A tryptophan on a strand of the target, a cupin type-2 domain-containing protein, was the landmark of this binding site, with a leucine, a glutamate and a histidine for neighbours. Facing it was a nanobody of 126 residues. The structures and binding outcomes we will follow all came from computer prediction, and none was measured.

The target's sequence was: MVRRHVISQTEHAVVTGWHVLPGQGLEPHRHPEGQDTWVVLAGEADYLMGGGKSRKIKTGDIAIATTGQVHGARNTGTSPFIFVSTVTPADAGVEPGEN

The nanobody started as: QVQLQESGGGLVQAGGSLRLSCAASGGTVSNLNMAWFRQAPGKAREFAAGISGGSGRTDYEDSVKGRFTISRDNAKNTMYLQMNSLKPEDTAVYYCAATDYYTGGALGLSFFYDYWGKGTQVTVSS

In silico complex, binder last:
Amino acid sequence: MVRRHVISQTEHAVVTGWHVLPGQGLEPHRHPEGQDTWVVLAGEADYLMGGGKSRKIKTGDIAIATTGQVHGARNTGTSPFIFVSTVTPADAGVEPGEN
Amino acid sequence: QVQLQESGGGLVQAGGSLRLSCAASGGTVSNLNMAWFRQAPGKAREFAAGISGGSGRTDYEDSVKGRFTISRDNAKNTMYLQMNSLKPEDTAVYYCAATDYYTGGALGLSFFYDYWGKGTQVTVSS
């Protein structure tokens, strides 16, 4: 199970640190009323984009899921994948993504 | 610190019924978003049923709709899953999960749940 640490929550944004061990991931999901910006701090993972599409993301990368875009992650590597997520606005909502 | 303990699992014939219980301590079931997830052998863990804190809105995975009912008893601080018309494909370890974090109505996303039970085995024989 992934570890989640809320760093800050205001009406403008929720900033969350995520720690994803090898073999773990975040299910595909989307924000119907906002967007989610990930900044990768360590490791690498498959960034899931829905429809069976994915790409590698790694330390230093920034990935942005805009309104309604499906996103998720799977750590297929051998080290922890760590990123900071900023969801804007805080009440952006969240829904399961279709694959 | 919320702690969750599942019970009520076992072996049952197809078409039978079981009721799973999730007893909570260190938190109040009426204030928590809670869910049942299940994991069959060789498969990823999947959402089965969820109930929101406060309003008690429920949601179900399509394959269990009409057969499973999630509920809570606030006096006993316990969540339940009534499982009717059981099928062999319902065989799995069932996990109780909870969070006081706002999920935005997405009860089925496992990464939002902070508290997990150890699981109870349900086996449905044909």

Numbering runs sequentially along each chain, with no antibody scheme. The binder began by making most of its contacts through its CDR3 loop, which met the target's Trp18 and its neighbours, a strand bearing Arg4 and Val6, and a loop from Val94 to Pro96. Each design was made from the best so far, which I'll call the parent.

We begin with L109F+Y113K, both in CDR3. The binder's Leu109 had rested on the target's His29 and Pro96, while Tyr113 grazed the target's Arg4. So, this variant versus the parent: it was predicted to bind far more weakly. It found no reliable placement on the target. Perhaps phenylalanine was too bulky, or lysine was repelled by the arginine, but the pair could not be separated.

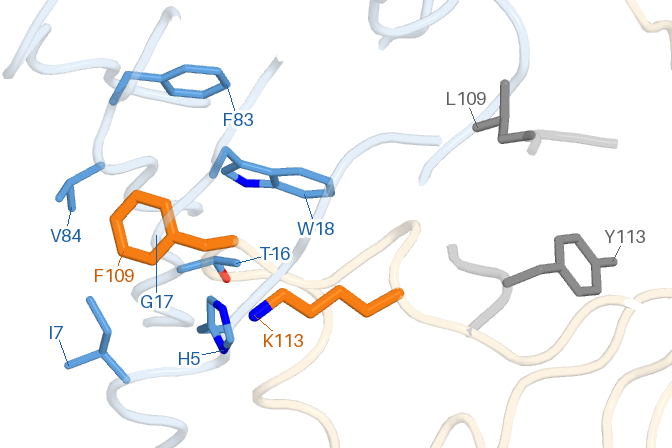
L109F+Y113K is laid onto the parent's pose, with old side chains gray, new ones orange, and target residues, including His5, Trp18 and Phe83, blue. Throughout, dashed lines are the polar contacts of just the one model drawn; the text follows the consensus of the predictions, so the two can differ.

Next came T103I+A106G. The binder's Thr103 had brushed the target's Val94, and Ala106 had lain against target residues Val94, Glu95 and Pro96. Under these changes, computed affinity held roughly steady, and the parent stayed. Ile103 and Gly106 only skimmed Val94. The binder's Gly105 gained a backbone hydrogen bond to that valine, while its Phe111 lost one to the target's Arg4, so gains and losses may have cancelled.

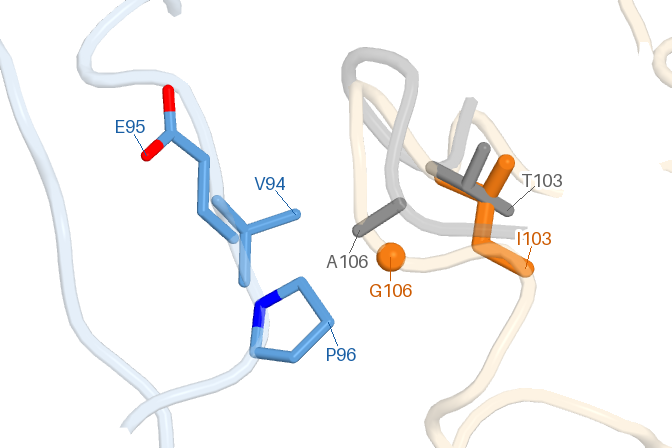
T103I+A106G is shown beside target Val94, Glu95 and Pro96.

Y101L+F111L replaced two CDR3 aromatics. Tyr101 had leaned on the target's Arg4 and Val6; Phe111 had nestled among the target's Trp18, Leu26, Glu27 and His29, with a backbone hydrogen bond to Arg4. With the leucines, the binder's modelled hold loosened greatly. No trustworthy complex emerged, and losing either ring could have been responsible.

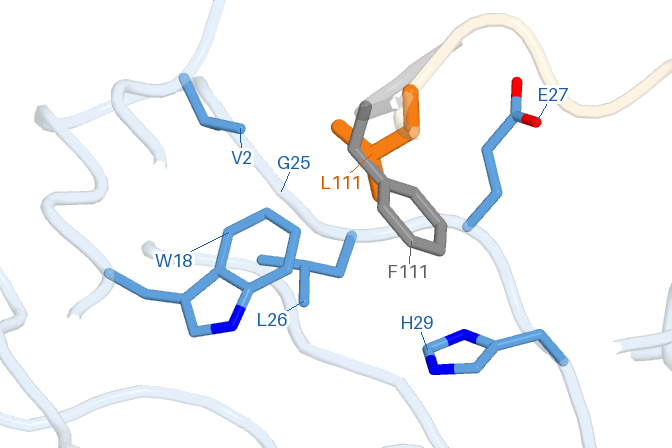
F111L, from Y101L+F111L, appears among target Trp18, Leu26, Glu27 and His29.

F111L was then tried alone, changing only the residue that sat against the target's Trp18. In that event, affinity was expected to decrease sharply. The binding position was again uncertain, so this change was enough by itself. Leucine is hydrophobic too, which suggested that the site needed phenylalanine's size and flat face as well.

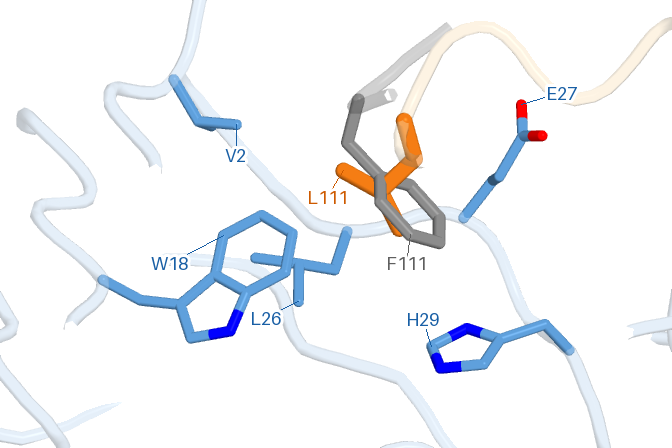
F111L is shown with target Val2, Trp18, Leu26, Glu27 and His29.

N31R+G108Q paired a CDR1 change with one in CDR3. The binder's Asn31 had made no lasting contact, and Gly108 had just reached the target's Glu27. The predicted effect on binding was favorable, and this design became the parent. Gln108 now lay against the target's Pro96, while Arg31 still had no regular partner. The added packing was the likelier explanation, though neither change was tested alone.

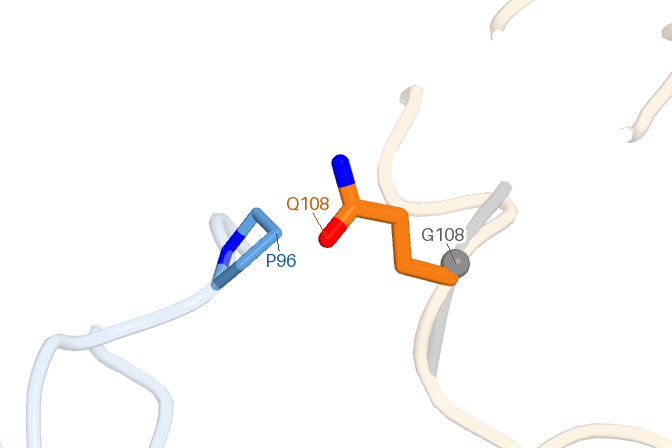
G108Q is shown next to target Pro96.

F111D put an acid where the binder's ring had met the target's Trp18, Leu26, Glu27 and His29. Against the parent, it lost heavily on predicted affinity. No dependable pose remained. Aspartate probably left the hydrophobic surface uncovered while bringing a negative charge close to Glu27.

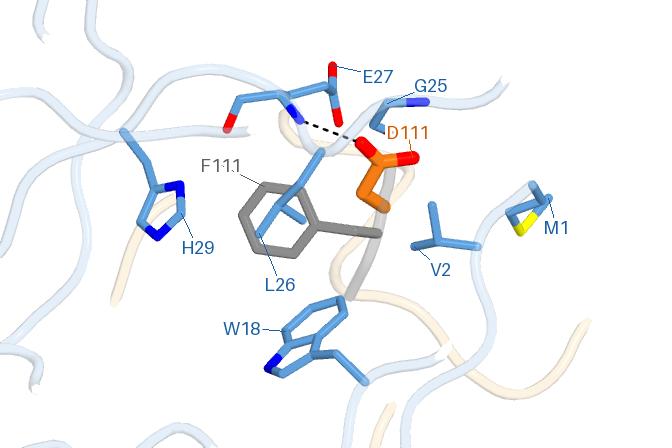
F111D appears among target Trp18, Leu26, Glu27 and His29.

Then came Y102D+F112M, in CDR3. Tyr102 had lacked a steady partner, while Phe112 had packed against the target's Val94 and made a backbone hydrogen bond to its Arg4. Set beside the parent, the variant was predicted to bind tighter, and both changes were carried forward. Yet Asp102 made no consistent contact, and Met112 only grazed Arg4 and Val94. The contacts did not explain the gain.

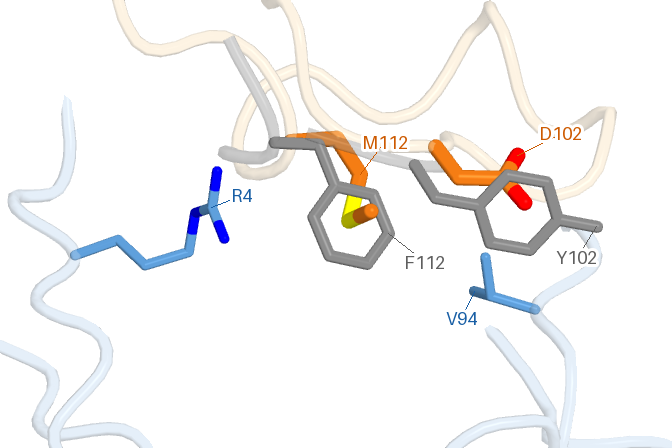
Y102D+F112M is shown with target Arg4 and Val94.

In T103S+F111L, the outgoing threonine had lightly touched the target's Val94, and the phenylalanine had covered its Trp18 patch. Under this pair, modelled affinity went down steeply. Ser103 packed against Val94 and bonded to it backbone to backbone. Leu111 kept the target's Trp18, Glu27 and His29 and added a backbone hydrogen bond to Glu27, but no longer packed against Leu26. Given its earlier result alone, F111L was the likely cause.

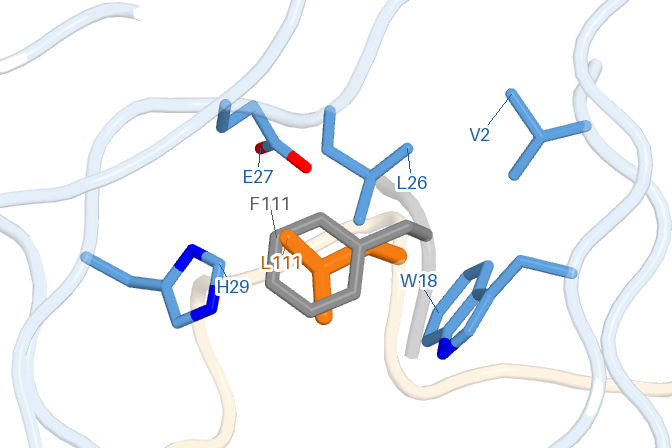
F111L, from T103S+F111L, appears with target Trp18, Leu26, Glu27 and His29.

Y101F+S110V removed two hydroxyls from CDR3. Tyr101 had rested on the target's Arg4, and Ser110 had held the target's Glu27 through backbone and side-chain hydrogen bonds. With these changes, the predicted hold loosened. Phe101 stayed on Arg4; Val110 kept the backbone bond and packed against the target's Met1 and Glu27, but could not supply the side-chain bond. That loss may have outweighed new hydrogen bonds from the binder's Thr99 to Arg4 and its Phe111 backbone to Glu27.

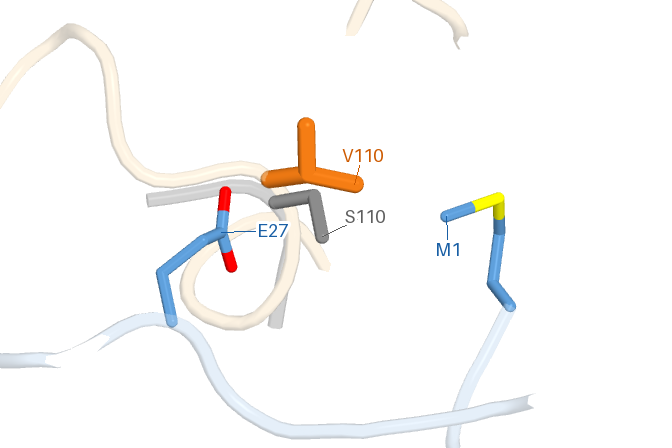
S110V is shown beside target Met1 and Glu27.

L109I+F111W altered the binder's leucine on target His29 and Pro96, along with its phenylalanine on the Trp18 patch. Here affinity was expected to decrease greatly. The nanobody had no convincing placement. Tryptophan may have been too large for the space, although isoleucine's branching near the backbone could also have hurt.

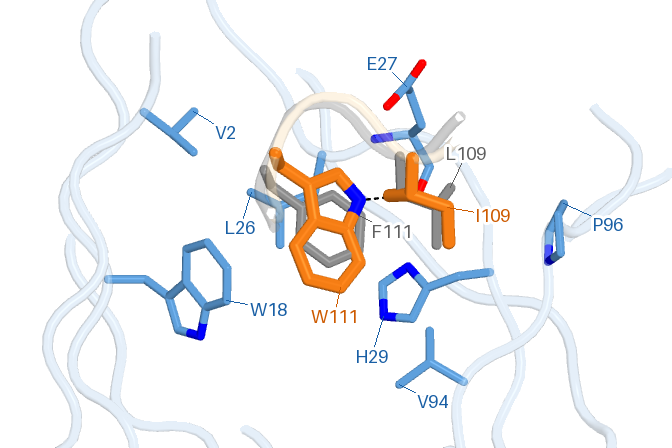
L109I+F111W appears with target Trp18, Leu26, His29 and Pro96.

Q108W changed just the CDR3 glutamine that had lain on the target's Pro96. Its computed effect on binding was severely detrimental. There was no secure pose to inspect. Since both glycine and glutamine had been accommodated here, the large, rigid indole probably did not fit.

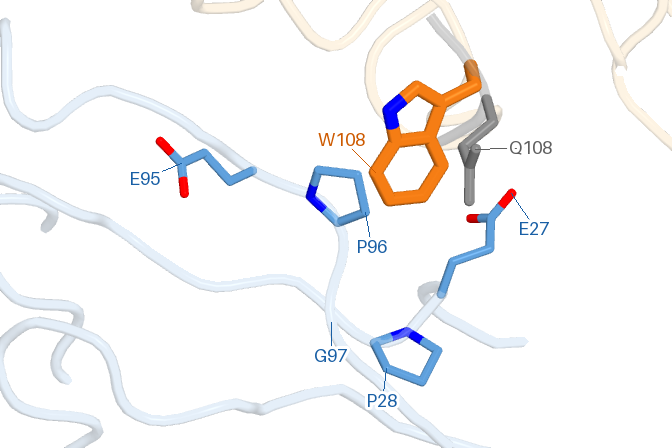
Q108W is shown near target Glu27, Pro28, Glu95 and Pro96.

For G104L+D114F, the binder's Gly104 had skimmed the target's Val94, and Asp114 had formed a salt bridge with the target's Arg4. Against the parent, this variant lost by a wide margin on predicted affinity. Its position on the target was unresolved. Removing the charge pair was a plausible cause, but so was crowding the loop with a leucine.

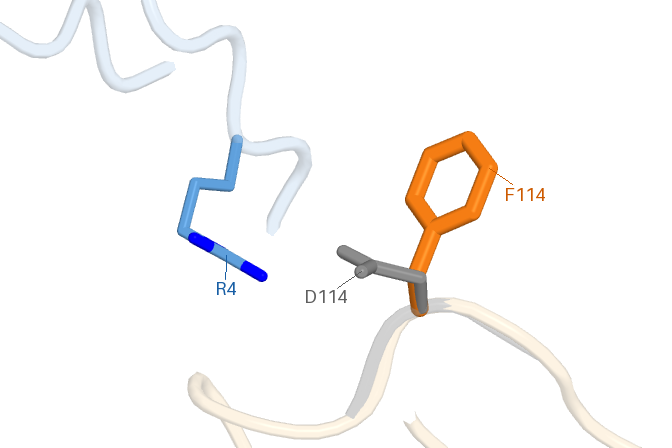
D114F is laid onto the parent's pose beside target Arg4.

L109N+F111N placed small amides where the binder's hydrophobic side chains had covered the target from Trp18 and Leu26 across His29 to Pro96. So, this design versus the parent: it was modelled as binding much more weakly. No credible arrangement was found. Asparagines would presumably fill little of that space and be costly to take out of water.

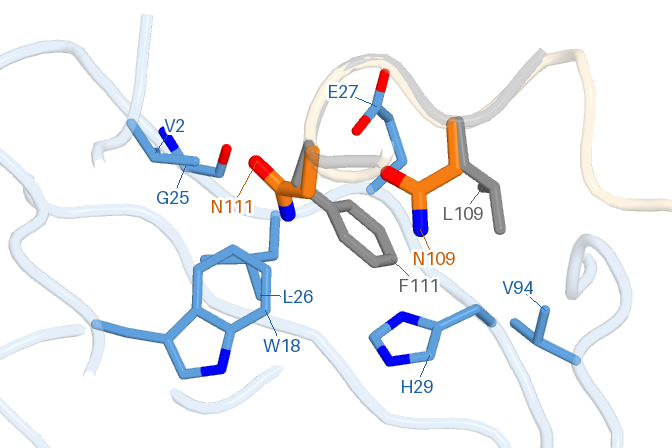
L109N+F111N is laid onto the parent's pose near target Trp18, Leu26, His29 and Val94.

G104D+F111W changed the binder's glycine at the edge of target Val94 and its ring against target Trp18. Under these changes, predicted affinity went far down. The complex could not be placed with confidence. Both designs carrying Trp111 had now fared alike, consistent with a size limit, though each included another change.

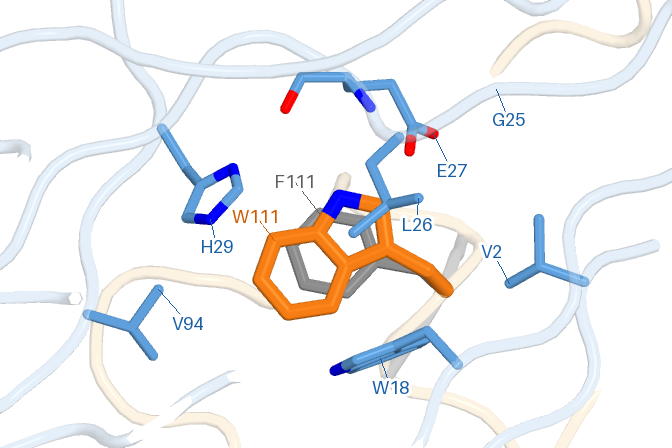
F111W is laid onto the parent's pose among target Trp18, Leu26, Glu27 and His29.

T99D+Y101F concerned the target's Arg4, which the binder's Thr99 had brushed and its Tyr101 had leaned on. With this pair, the modelled hold was essentially unchanged, and the parent was retained. Asp99 formed a salt bridge with Arg4, and Phe101 preserved the packing. Another acid may have added little because the binder's Asp114 already paired with that arginine.

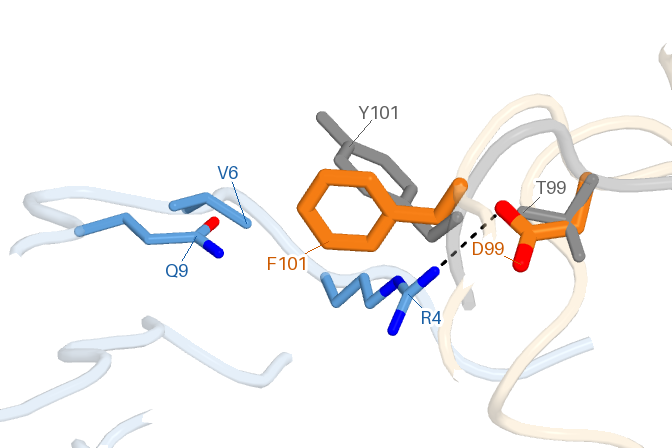
T99D+Y101F is shown with target Arg4, Val6 and Gln9.

T99Y+L109V enlarged the CDR3 threonine near the target's Arg4 and shortened the leucine on the target's His29 and Pro96. In this case, affinity was expected to fall a long way. No firm pose was available to show why. Tyrosine might have crowded the arginine, or valine might have fallen short of leucine's partners.

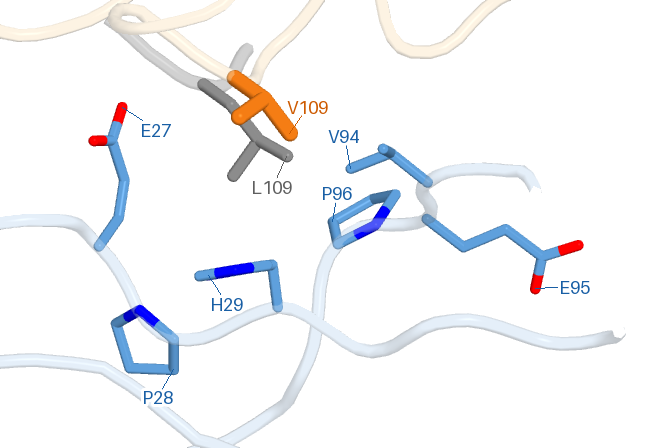
L109V appears beside target His29, Val94 and Pro96.

S110Y replaced the binder's serine that had been hydrogen-bonded to the target's Glu27. The predicted effect was strongly detrimental. The binder lost any well-defined position. Tyrosine carries its hydroxyl much farther out, and together with the valine design, this suggested a need for a small hydrogen-bond donor.

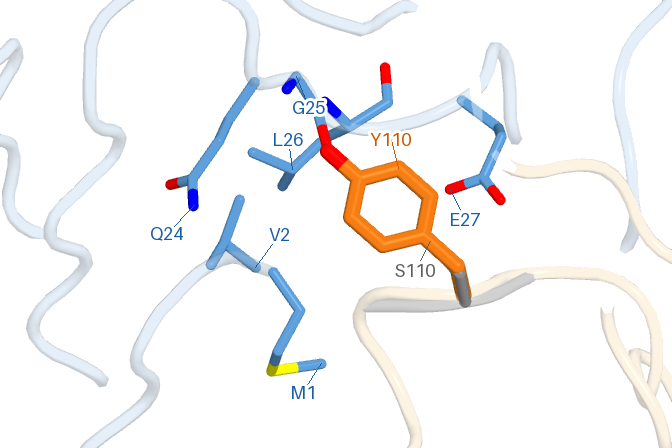
S110Y is laid onto the parent's pose near target Met1, Leu26 and Glu27.

A106G removed the methyl group from a CDR3 alanine that, in this parent, sat against the target's Val94. The variant won on predicted affinity and was kept. The binder's Gly105 and Gly106 both made backbone-to-backbone hydrogen bonds with Val94. Elsewhere, its Thr99 hydrogen-bonded to the target's Arg4, and framework Arg45 met the target's Met1. Glycine probably let the backbones draw closer. Its earlier tie had come with T103I and a different parent, either of which could have masked the benefit.

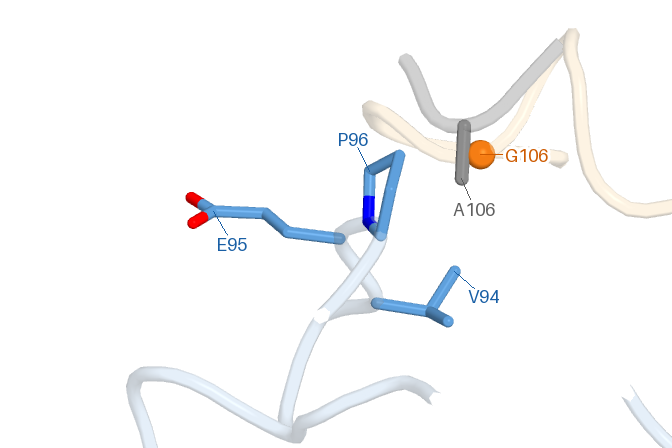
A106G is shown beside target Val94, Glu95 and Pro96.

That made N31R+Y102D+A106G+G108Q+F112M the best design overall, with a confidently modelled interface and far better predicted binding than the start.

Its sequence was: QVQLQESGGGLVQAGGSLRLSCAASGGTVSRLNMAWFRQAPGKAREFAAGISGGSGRTDYEDSVKGRFTISRDNAKNTMYLQMNSLKPEDTAVYYCAATDYDTGGGLQLSFMYDYWGKGTQVTVSS

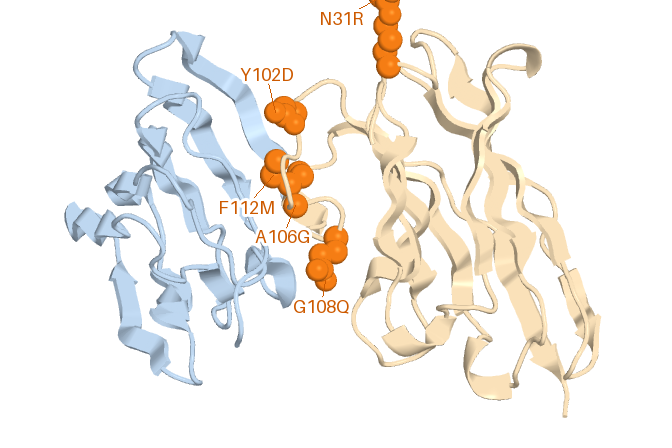
The whole final complex shows the target in pale blue and the binder in pale orange, with side chains that differ from the start as orange spheres.

So what did this target want? The predictions favored a CDR3 with phenylalanine at 111, against the target's Trp18, Leu26, Glu27 and His29. Beside it they favored a small donor, Ser110, for the target's Glu27, and Leu109 over the target's His29 and Pro96, although that leucine was never changed alone. Around the target's Arg4, the best design kept an aromatic ring at 101, an acid at 114 and a hydrogen bond from Thr99. Along the target's Val94 and Pro96, it offered glycine backbone at 105 and 106 and flexible side chains in Gln108 and Met112, each of those two adopted as part of a pair. The binder's framework Arg45 and Trp116 covered the target's Met1.

The predictions disfavored every design that replaced the binder's Phe111 or Leu109, bulky aromatics at 108 or 110, and the paired changes that put a side chain at 104, one of which also removed Asp114. Extra contacts alone did not ensure a computed gain; the designs that advanced all left Leu109, Ser110 and Phe111 intact and adjusted the loop around them.